Engineer: The site is a helical surface where leucines and an alanine lie among serines, threonines and lysines. A binder has to cover the nonpolar patches while accommodating the hydroxyls and positive charges beside them. The target is a BON domain-containing protein, and the binder is a three-helix minibinder of 75 residues.

Target sequence: MKRSALILASLAFVLTLTGCGSRSIGNKIDDQFLGPDVATSISNAHADLSSPTSRIIVTAYNGVILIAGQTPRAELKDLAAQRARNVQGVKKVYNELQVQQPASLLARSNDSLLTTKIKTQMLADSSVPSSKIKVVTENGIVYLLGVVNRSEANAATAVVQGVSGVQRVVRLFEYTN

Starting binder: SEEEIDRLFDEAAPAYVEAAKGMSKKEGLDFLAFFVHSFTQAVNLSRENPGEEISQELKDSLTDKVVAAYRASQQ

Here is the predicted structure of the unmutated complex.
Amino acid sequence: MKRSALILASLAFVLTLTGCGSRSIGNKIDDQFLGPDVATSISNAHADLSSPTSRIIVTAYNGVILIAGQTPRAELKDLAAQRARNVQGVKKVYNELQVQQPASLLARSNDSLLTTKIKTQMLADSSVPSSKIKVVTENGIVYLLGVVNRSEANAATAVVQGVSGVQRVVRLFEYTN
Amino acid sequence: SEEEIDRLFDEAAPAYVEAAKGMSKKEGLDFLAFFVHSFTQAVNLSRENPGEEISQELKDSLTDKVVAAYRASQQ
């Protein structure tokens, strides 16, 4: 039996695990792709639901979809949410698109810094379960997603409110109490 | 590669952690957040493909490492 046959048998074994005993692995892969699948569905819905006409930022957490960013018309905002709801695996859609022109490059760079500052402060605060919270910053607005209790949500919100440059905090938590 | 990015970060981070020790906790953490942000932006600019960015997972990992080092330095 040559090393090539052992390598092929090892590859076949891995494929068997992914095919036969991989329903949980397959489910995890599907969950990983939910955000991209929603983003693709939105961008395919209309030519103006993509860069540079619109800025569409899709975040997925536990089947919950946040649509953030900007689009020039209210009907495009409604279309984006409609397309997101039709993607298999989506449980809830928060449509936070602003009807305006896309955020400037300066605003986007500031949002990226705000996100990093918020995450850094949350990691340093033992009352905040940072691994259970997704932070999205768009145009100075901070969106918080996660499955937490109300005390944890309040601690996270307090951290965000302490970061200079935050315009508004939007709490999109699922509460365990 | 992500391995080379980690190595470069690990080489640069100790000096920034040391500088942060001379600041208040809030200022030190903000300074380190600025370091992580600036480092990841420099990496993004050095990539050959326009608009290619490092993953959020890698950026989070770098953030975790520098915060952990900072907290250890406070003991």

Analyst: The structures and binding effects here all come from computation, not measurement. Each trial is built on the best design so far and compared with it.

Engineer: The first trial is A33G. Binder A33, in helix 2, rests against target T116 and K117. Is the swap deleterious to binding?

Analyst: Yes, it is predicted to be strongly deleterious, and no reliable bound arrangement emerges. Glycine removes the methyl group that meets the target and makes a helix less stable, and either effect could be responsible. The starting design stays.

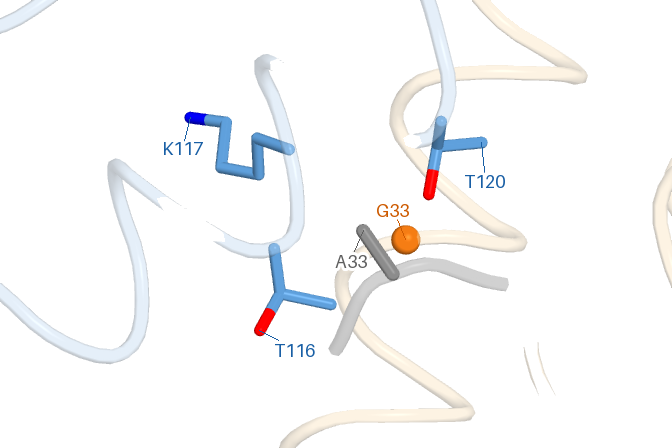
A33G beside target T116, K117 and T120, with the old side chain in gray, the new one in orange and target residues in blue. Throughout, dashed lines are the polar contacts of just the one model drawn; the discussion ignores those that don't recur across predictions.

Engineer: Next is K25E/L29H/A33L/R71F. In binder helix 2, K25 grazes target A124, L29 lies against target T120, Q121 and A124, and A33 meets target T116 and K117. In helix 3, R71 hydrogen-bonds to the backbone of target L123. Which direction does affinity move?

Analyst: Sharply downward in the prediction, so the swaps are dropped. The binder cannot be placed with confidence. Leucine may crowd the space that alanine fits, histidine brings polarity to a packing position, and phenylalanine cannot make arginine's hydrogen bond, but the blame cannot be divided.

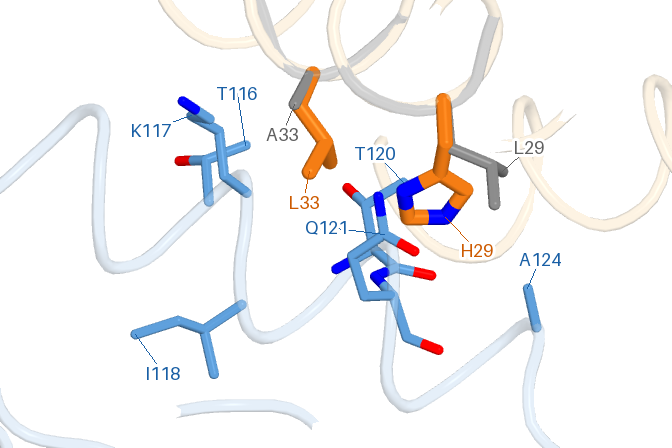
A33L and L29H, with the variant laid onto the earlier design's pose, near target T116, K117, I118, T120, Q121 and A124.

Engineer: L29Y/D30W/V36T/H37W all fall in binder helix 2. L29 covers target T120, Q121 and A124, while D30 touches target K117 and hydrogen-bonds to target Q121. V36 meets target T116, and H37 lies against target S112 and L113, hydrogen-bonding to the serine. Gain, loss or neutral?

Analyst: A large predicted loss, with no trustworthy pose, and nothing is kept. Three bulky aromatics may be too much for this face, and threonine puts a hydroxyl where valine offers a methyl. No single swap is isolated.

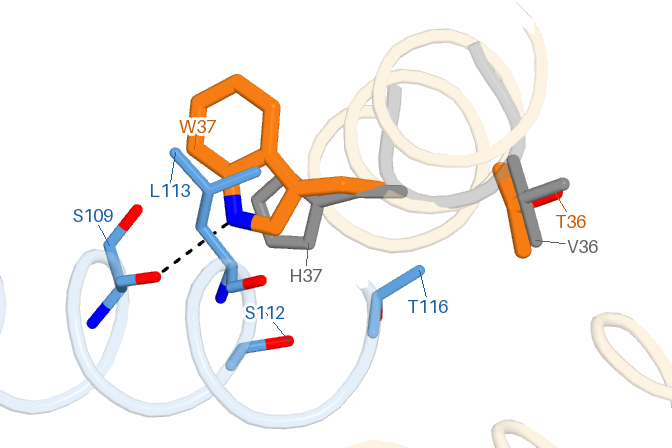
H37W and V36T near target S109, S112, L113 and T116.

Engineer: Binder D64, in helix 3, only brushes target L123. In which direction does D64E push binding?

Analyst: Upward, by the prediction. E64 now packs against target L123. The charge is unchanged, so the likely benefit is the extra methylene, which lets the side chain reach the leucine. D64E is carried forward.

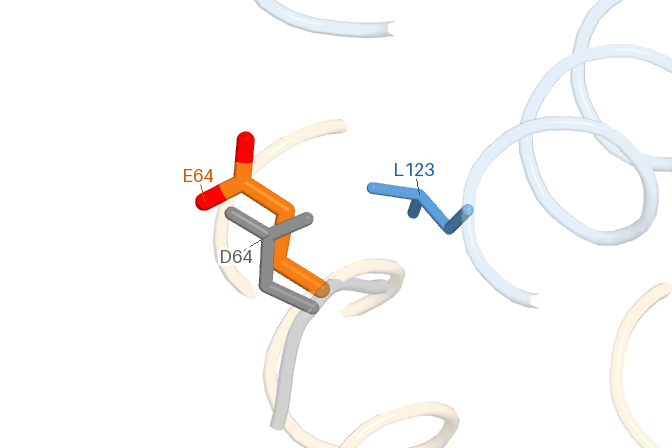
D64E beside target L123.

Engineer: Its neighbor in helix 3, T63, sits against target T120. Would you estimate that T63I improves, impairs or maintains binding?

Analyst: It improves predicted binding and is kept. I63 spreads across target T116, K119, T120 and L123. Trading a hydroxyl for a larger hydrocarbon group probably suits a patch lined by threonine methyls, a leucine and the nonpolar stem of a lysine. Binder D60 stops packing against target K119, though their salt bridge remains.

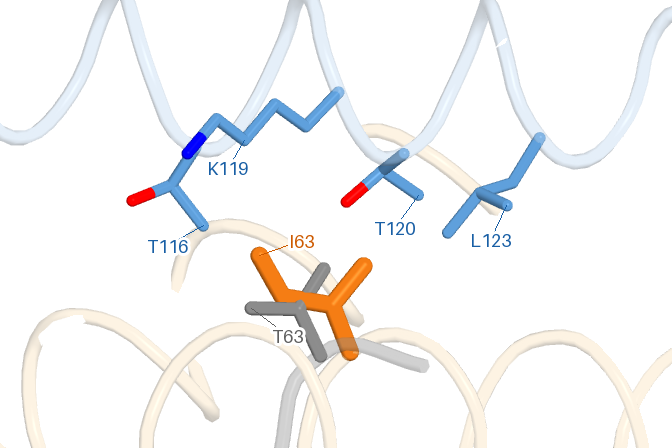
T63I among target T116, K119, T120 and L123.

Engineer: Now F34R/H37Y/Q41E/R71K. In binder helix 2, F34 touches target L113, H37 lies against target S112 and L113, and Q41 skims target S109. In helix 3, R71 now hydrogen-bonds to the backbone of target L123 and A124 and leans on that alanine. Does this set make the binder stick better?

Analyst: Yes, modelled binding improves, and all four swaps join the best design so far. Y37 covers the same target residues as the histidine, and E41 just reaches target S112. K71 keeps the backbone bond to target L123 and the packing on target A124. Binder D30 trades its hydrogen bond to target Q121 for a salt bridge with target K117.

That bridge or the larger ring at 37 may help, but no swap can be credited alone. R34 sits close to target K117, a like charge, so it could be a cost that the others outweigh.

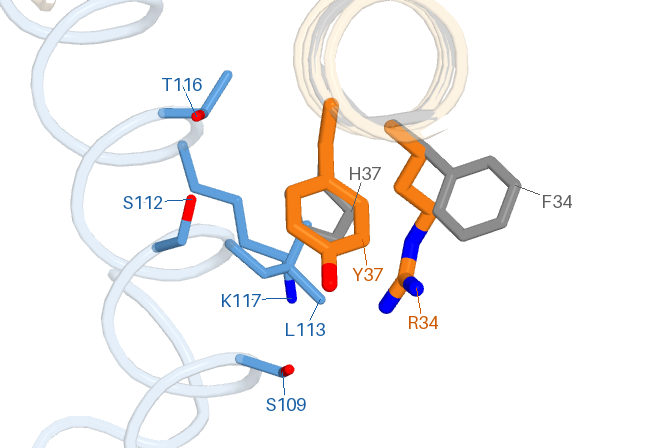
H37Y and F34R, with the old binder laid onto the new pose, near target S109, S112, L113, T116 and K117.

Engineer: Binder A42, further along helix 2, has no lasting contact with the target. Is A42S deleterious?

Analyst: No, it is computed to be neutral, and it is not kept. Serine makes no steady contact either, so its hydroxyl presumably has nothing on the target to pair with.

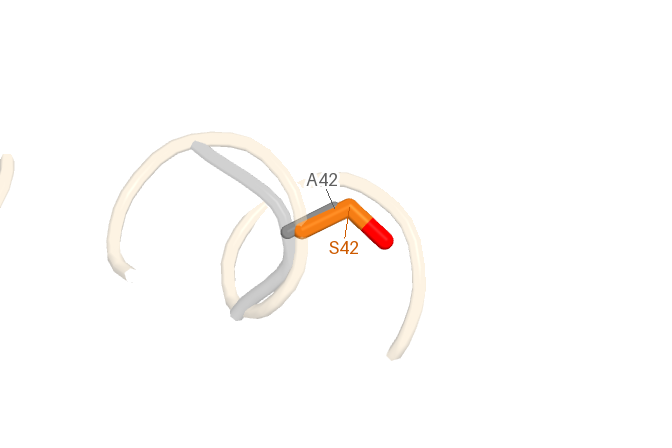
A42S, with no target residue close enough to draw.

Engineer: Binder S24 lies in a loop and does not engage the target. Which way does affinity move with S24P?

Analyst: Predicted affinity stays about where it is, so serine remains. P24 also stays off the target, although the pose shifts and binder K26 gains a hydrogen bond to the backbone of target G162. An added hydrogen bond need not bring a net gain.

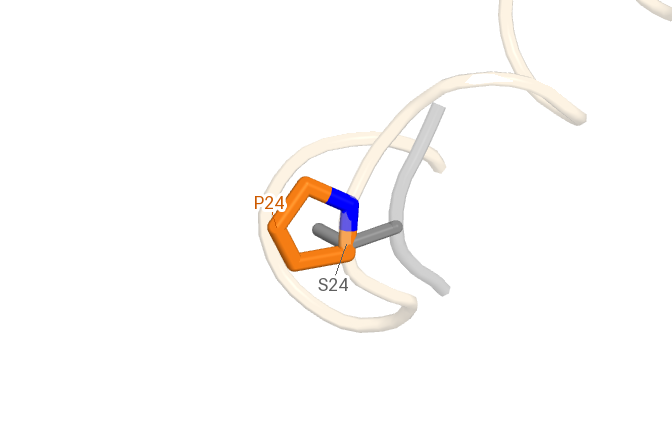
S24P, with no target residue near enough to show.

Engineer: Take L29S/Y37F/E48G/E52Y. In binder helix 2, L29 rests on target T120 and A124, and Y37 on target S112 and L113. Binder loop residues E48 and E52 have no stable target contact. How would you label this variant?

Analyst: A large loss in predicted binding, so it is discarded. The pose shifts, and S29 touches target Q121 in place of leucine's partners. F37 retains tyrosine's contacts, and the loop positions remain uninvolved. Losing leucine's nonpolar bulk is a plausible cause, though the missing tyrosine hydroxyl or an altered loop could contribute.

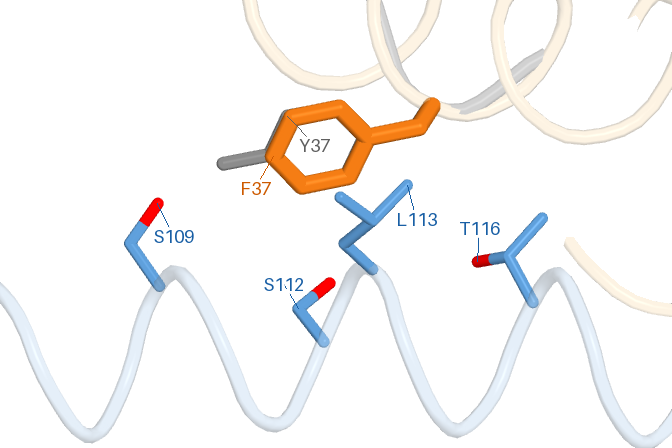
Y37F near target S109, S112, L113 and T116.

Engineer: Binder E27 is in helix 2, without a regular partner on the target. In which direction does E27Q push binding?

Analyst: Nowhere much, according to the prediction, and E27 stays. Glutamine finds no partner either, which suggests that this charge matters little to the interface.

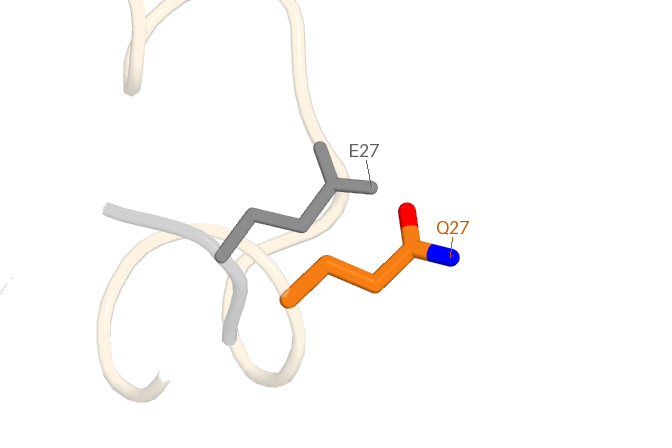
E27Q, with no target residue within drawing range.

Engineer: Next comes E2D/A33V/R34G/K59D. Binder E2, in helix 1, grazes target S10. In helix 2, A33 nestles against target T116, K117 and T120, and R34 is near target K117. In helix 3, K59 hydrogen-bonds to target S112. Is binding improved, impaired or maintained?

Analyst: It is expected to be severely impaired, and the set is rejected. There is no dependable pose to inspect. Branched valine may not fit at 33, glycine may weaken helix 2, and aspartate may be too short to replace lysine's bond. Every variant that replaces A33 fares badly, although only glycine is tested alone.

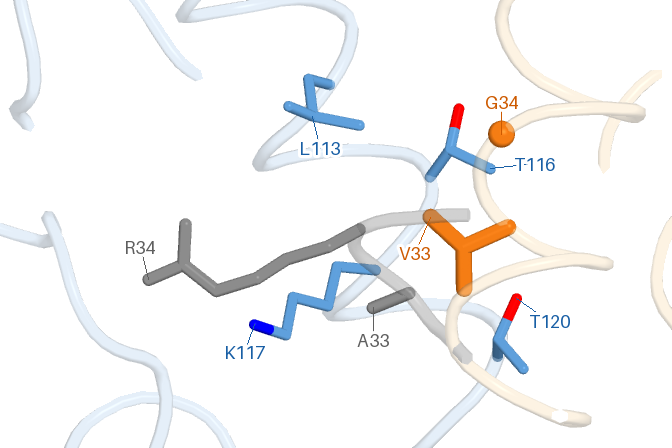
A33V and R34G near target L113, T116, K117 and T120.

Engineer: Binder Y37, in helix 2, lies over target S112 and L113. Does Y37A make the binder stick better?

Analyst: No, predicted binding becomes far worse, so tyrosine stays. A37 makes only glancing contact with target L113 and T116. This swap isolates the position, and the likely explanation is that a methyl cannot cover the surface that a ring does. Size alone may not suffice, since tryptophan here belongs to a set that also does poorly.

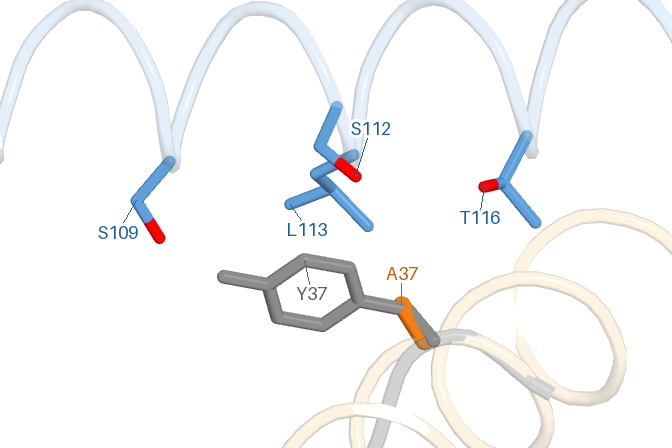
Y37A near target S109, S112, L113 and T116.

Engineer: Binder D60, in helix 3, forms a salt bridge with target K119. Is D60Y deleterious?

Analyst: Yes, computed binding is worse, and D60 is retained. Tyrosine packs against target K119 but offers no negative charge. The new packing apparently does not repay the lost salt bridge.

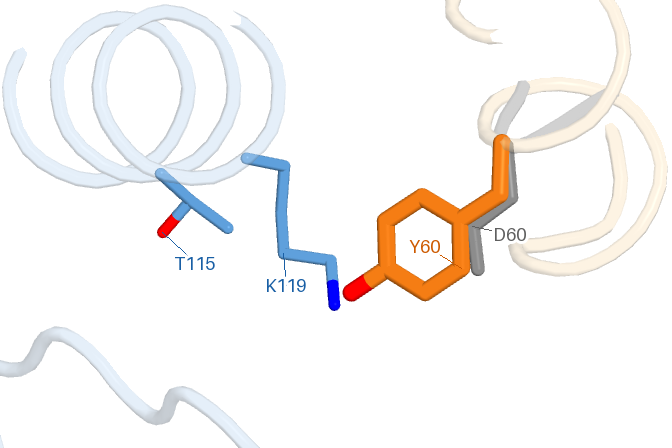
D60Y, with the old binder laid onto the new pose, beside target T115 and K119.

Engineer: Binder L8, in helix 1, makes no sustained target contact. Which direction does affinity move with L8M?

Analyst: It stays roughly level in the prediction, and leucine remains. Methionine does not engage the target either, and one nonpolar side chain probably stands in for the other.

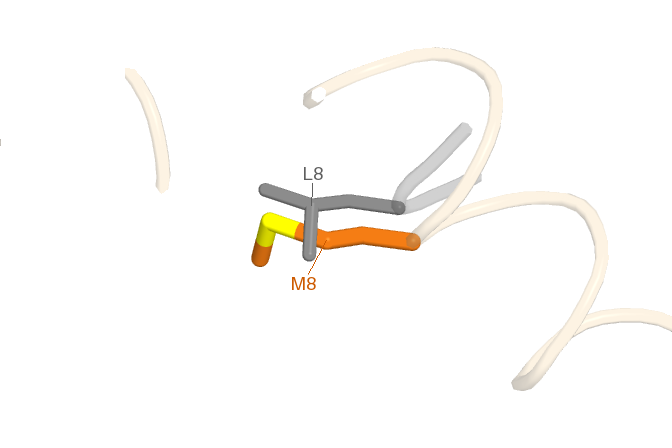
L8M, with no target residue close enough to appear.

Engineer: Binder V66 is in helix 3 and has no consistent contact with the target. Is V66I a gain, a loss or neutral?

Analyst: Neutral, as modelled, so it is not adopted. The pose shifts, yet I66 gains no steady contact. Unlike isoleucine at 63, it seems to put its added carbon where the target cannot use it.

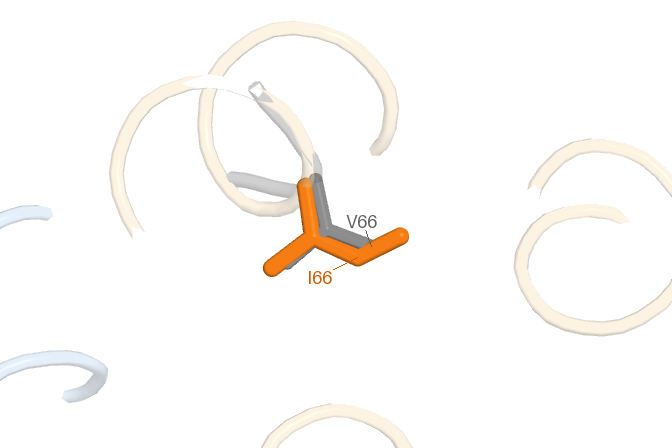
V66I, with the old binder laid onto the new pose and no target residue near enough to draw.

Engineer: S1, at the binder's amino terminus, has no settled contact with the target. Which way does S1P push binding?

Analyst: Predicted binding hardly moves, and serine is kept. Proline forms no lasting contact, so stiffening this end probably has little bearing on the interface.

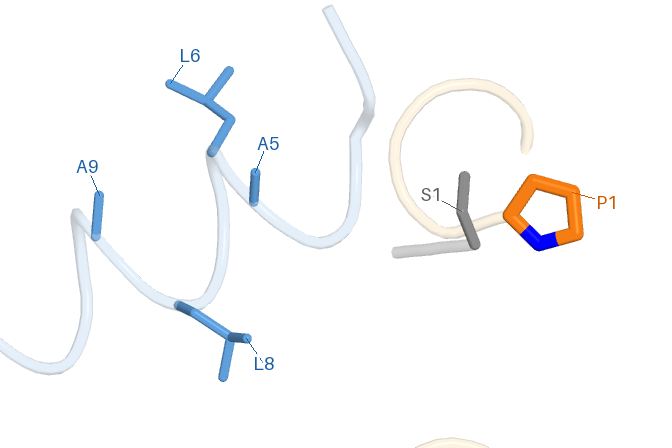
Binder swap S1P with target A5, L6, L8 and A9.

Engineer: Binder R47 sits in a loop, with no persistent target partner. What is your estimate for R47Y?

Analyst: It likely maintains binding, going by the prediction, and is not carried forward. Tyrosine gets no steady hold on the target, so neither the charge nor the ring appears important there.

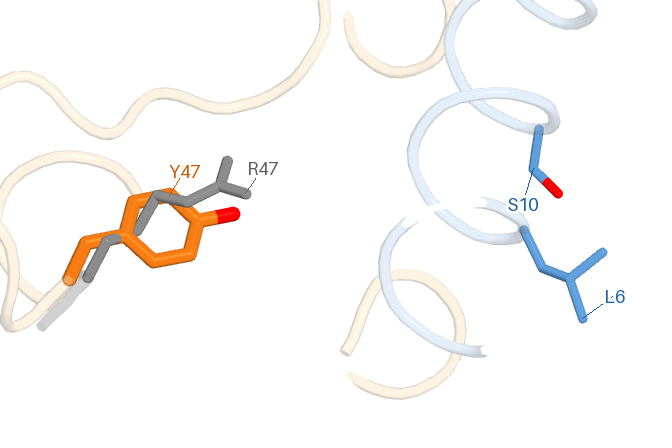
R47Y with target L6 and S10.

Engineer: Which design is best overall?

Analyst: The one carrying F34R/H37Y/Q41E/T63I/D64E/R71K. It is predicted to bind far better than the starting design, and its interface is modelled with confidence.

Final binder: SEEEIDRLFDEAAPAYVEAAKGMSKKEGLDFLARFVYSFTEAVNLSRENPGEEISQELKDSLIEKVVAAYKASQQ

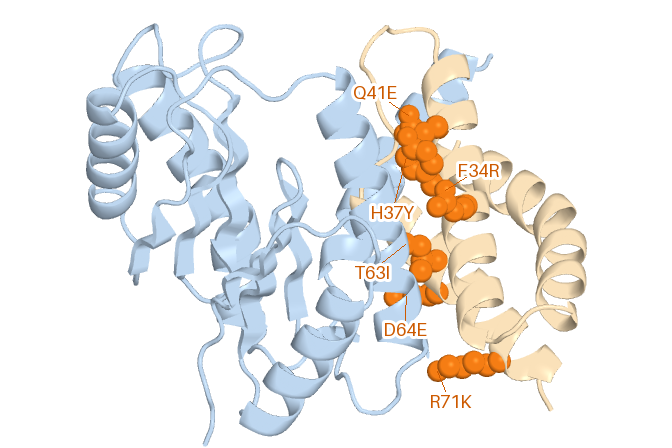
The whole final complex, with the target in pale blue, the binder in pale orange and the side chains that differ from the start as orange spheres.

Engineer: What does this target want from a binder?

Analyst: The predictions favor close, mostly nonpolar packing from binder helices 2 and 3. In helix 2, that means leucine at 29 against target T120 and A124, a small alanine at 33 against target T116, K117 and T120, and valine at 36 on target T116. Position 37 calls for a ring such as tyrosine over target S112 and L113. In helix 3, isoleucine at 63 fills the patch between target T116 and L123, glutamate at 64 reaches that leucine, and V67 covers target T120, L123 and A124.

Polar partners surround this core. Binder D60 pairs with target K119 and binder D30 with target K117, while binder K59 hydrogen-bonds to target S112 and binder K71 to the backbone of target L123. Single swaps support the choices at 33, 37, 60, 63 and 64, whereas the rest depend on modelled contacts or grouped swaps.

The predictions argue against glycine at 33, alanine at 37 and trading the acid at 60 for an aromatic. Less certainly, they disfavor larger residues at 33, polar ones at 29 and several bulky aromatics added together along helix 2. Single swaps away from the contact face leave expected binding about the same.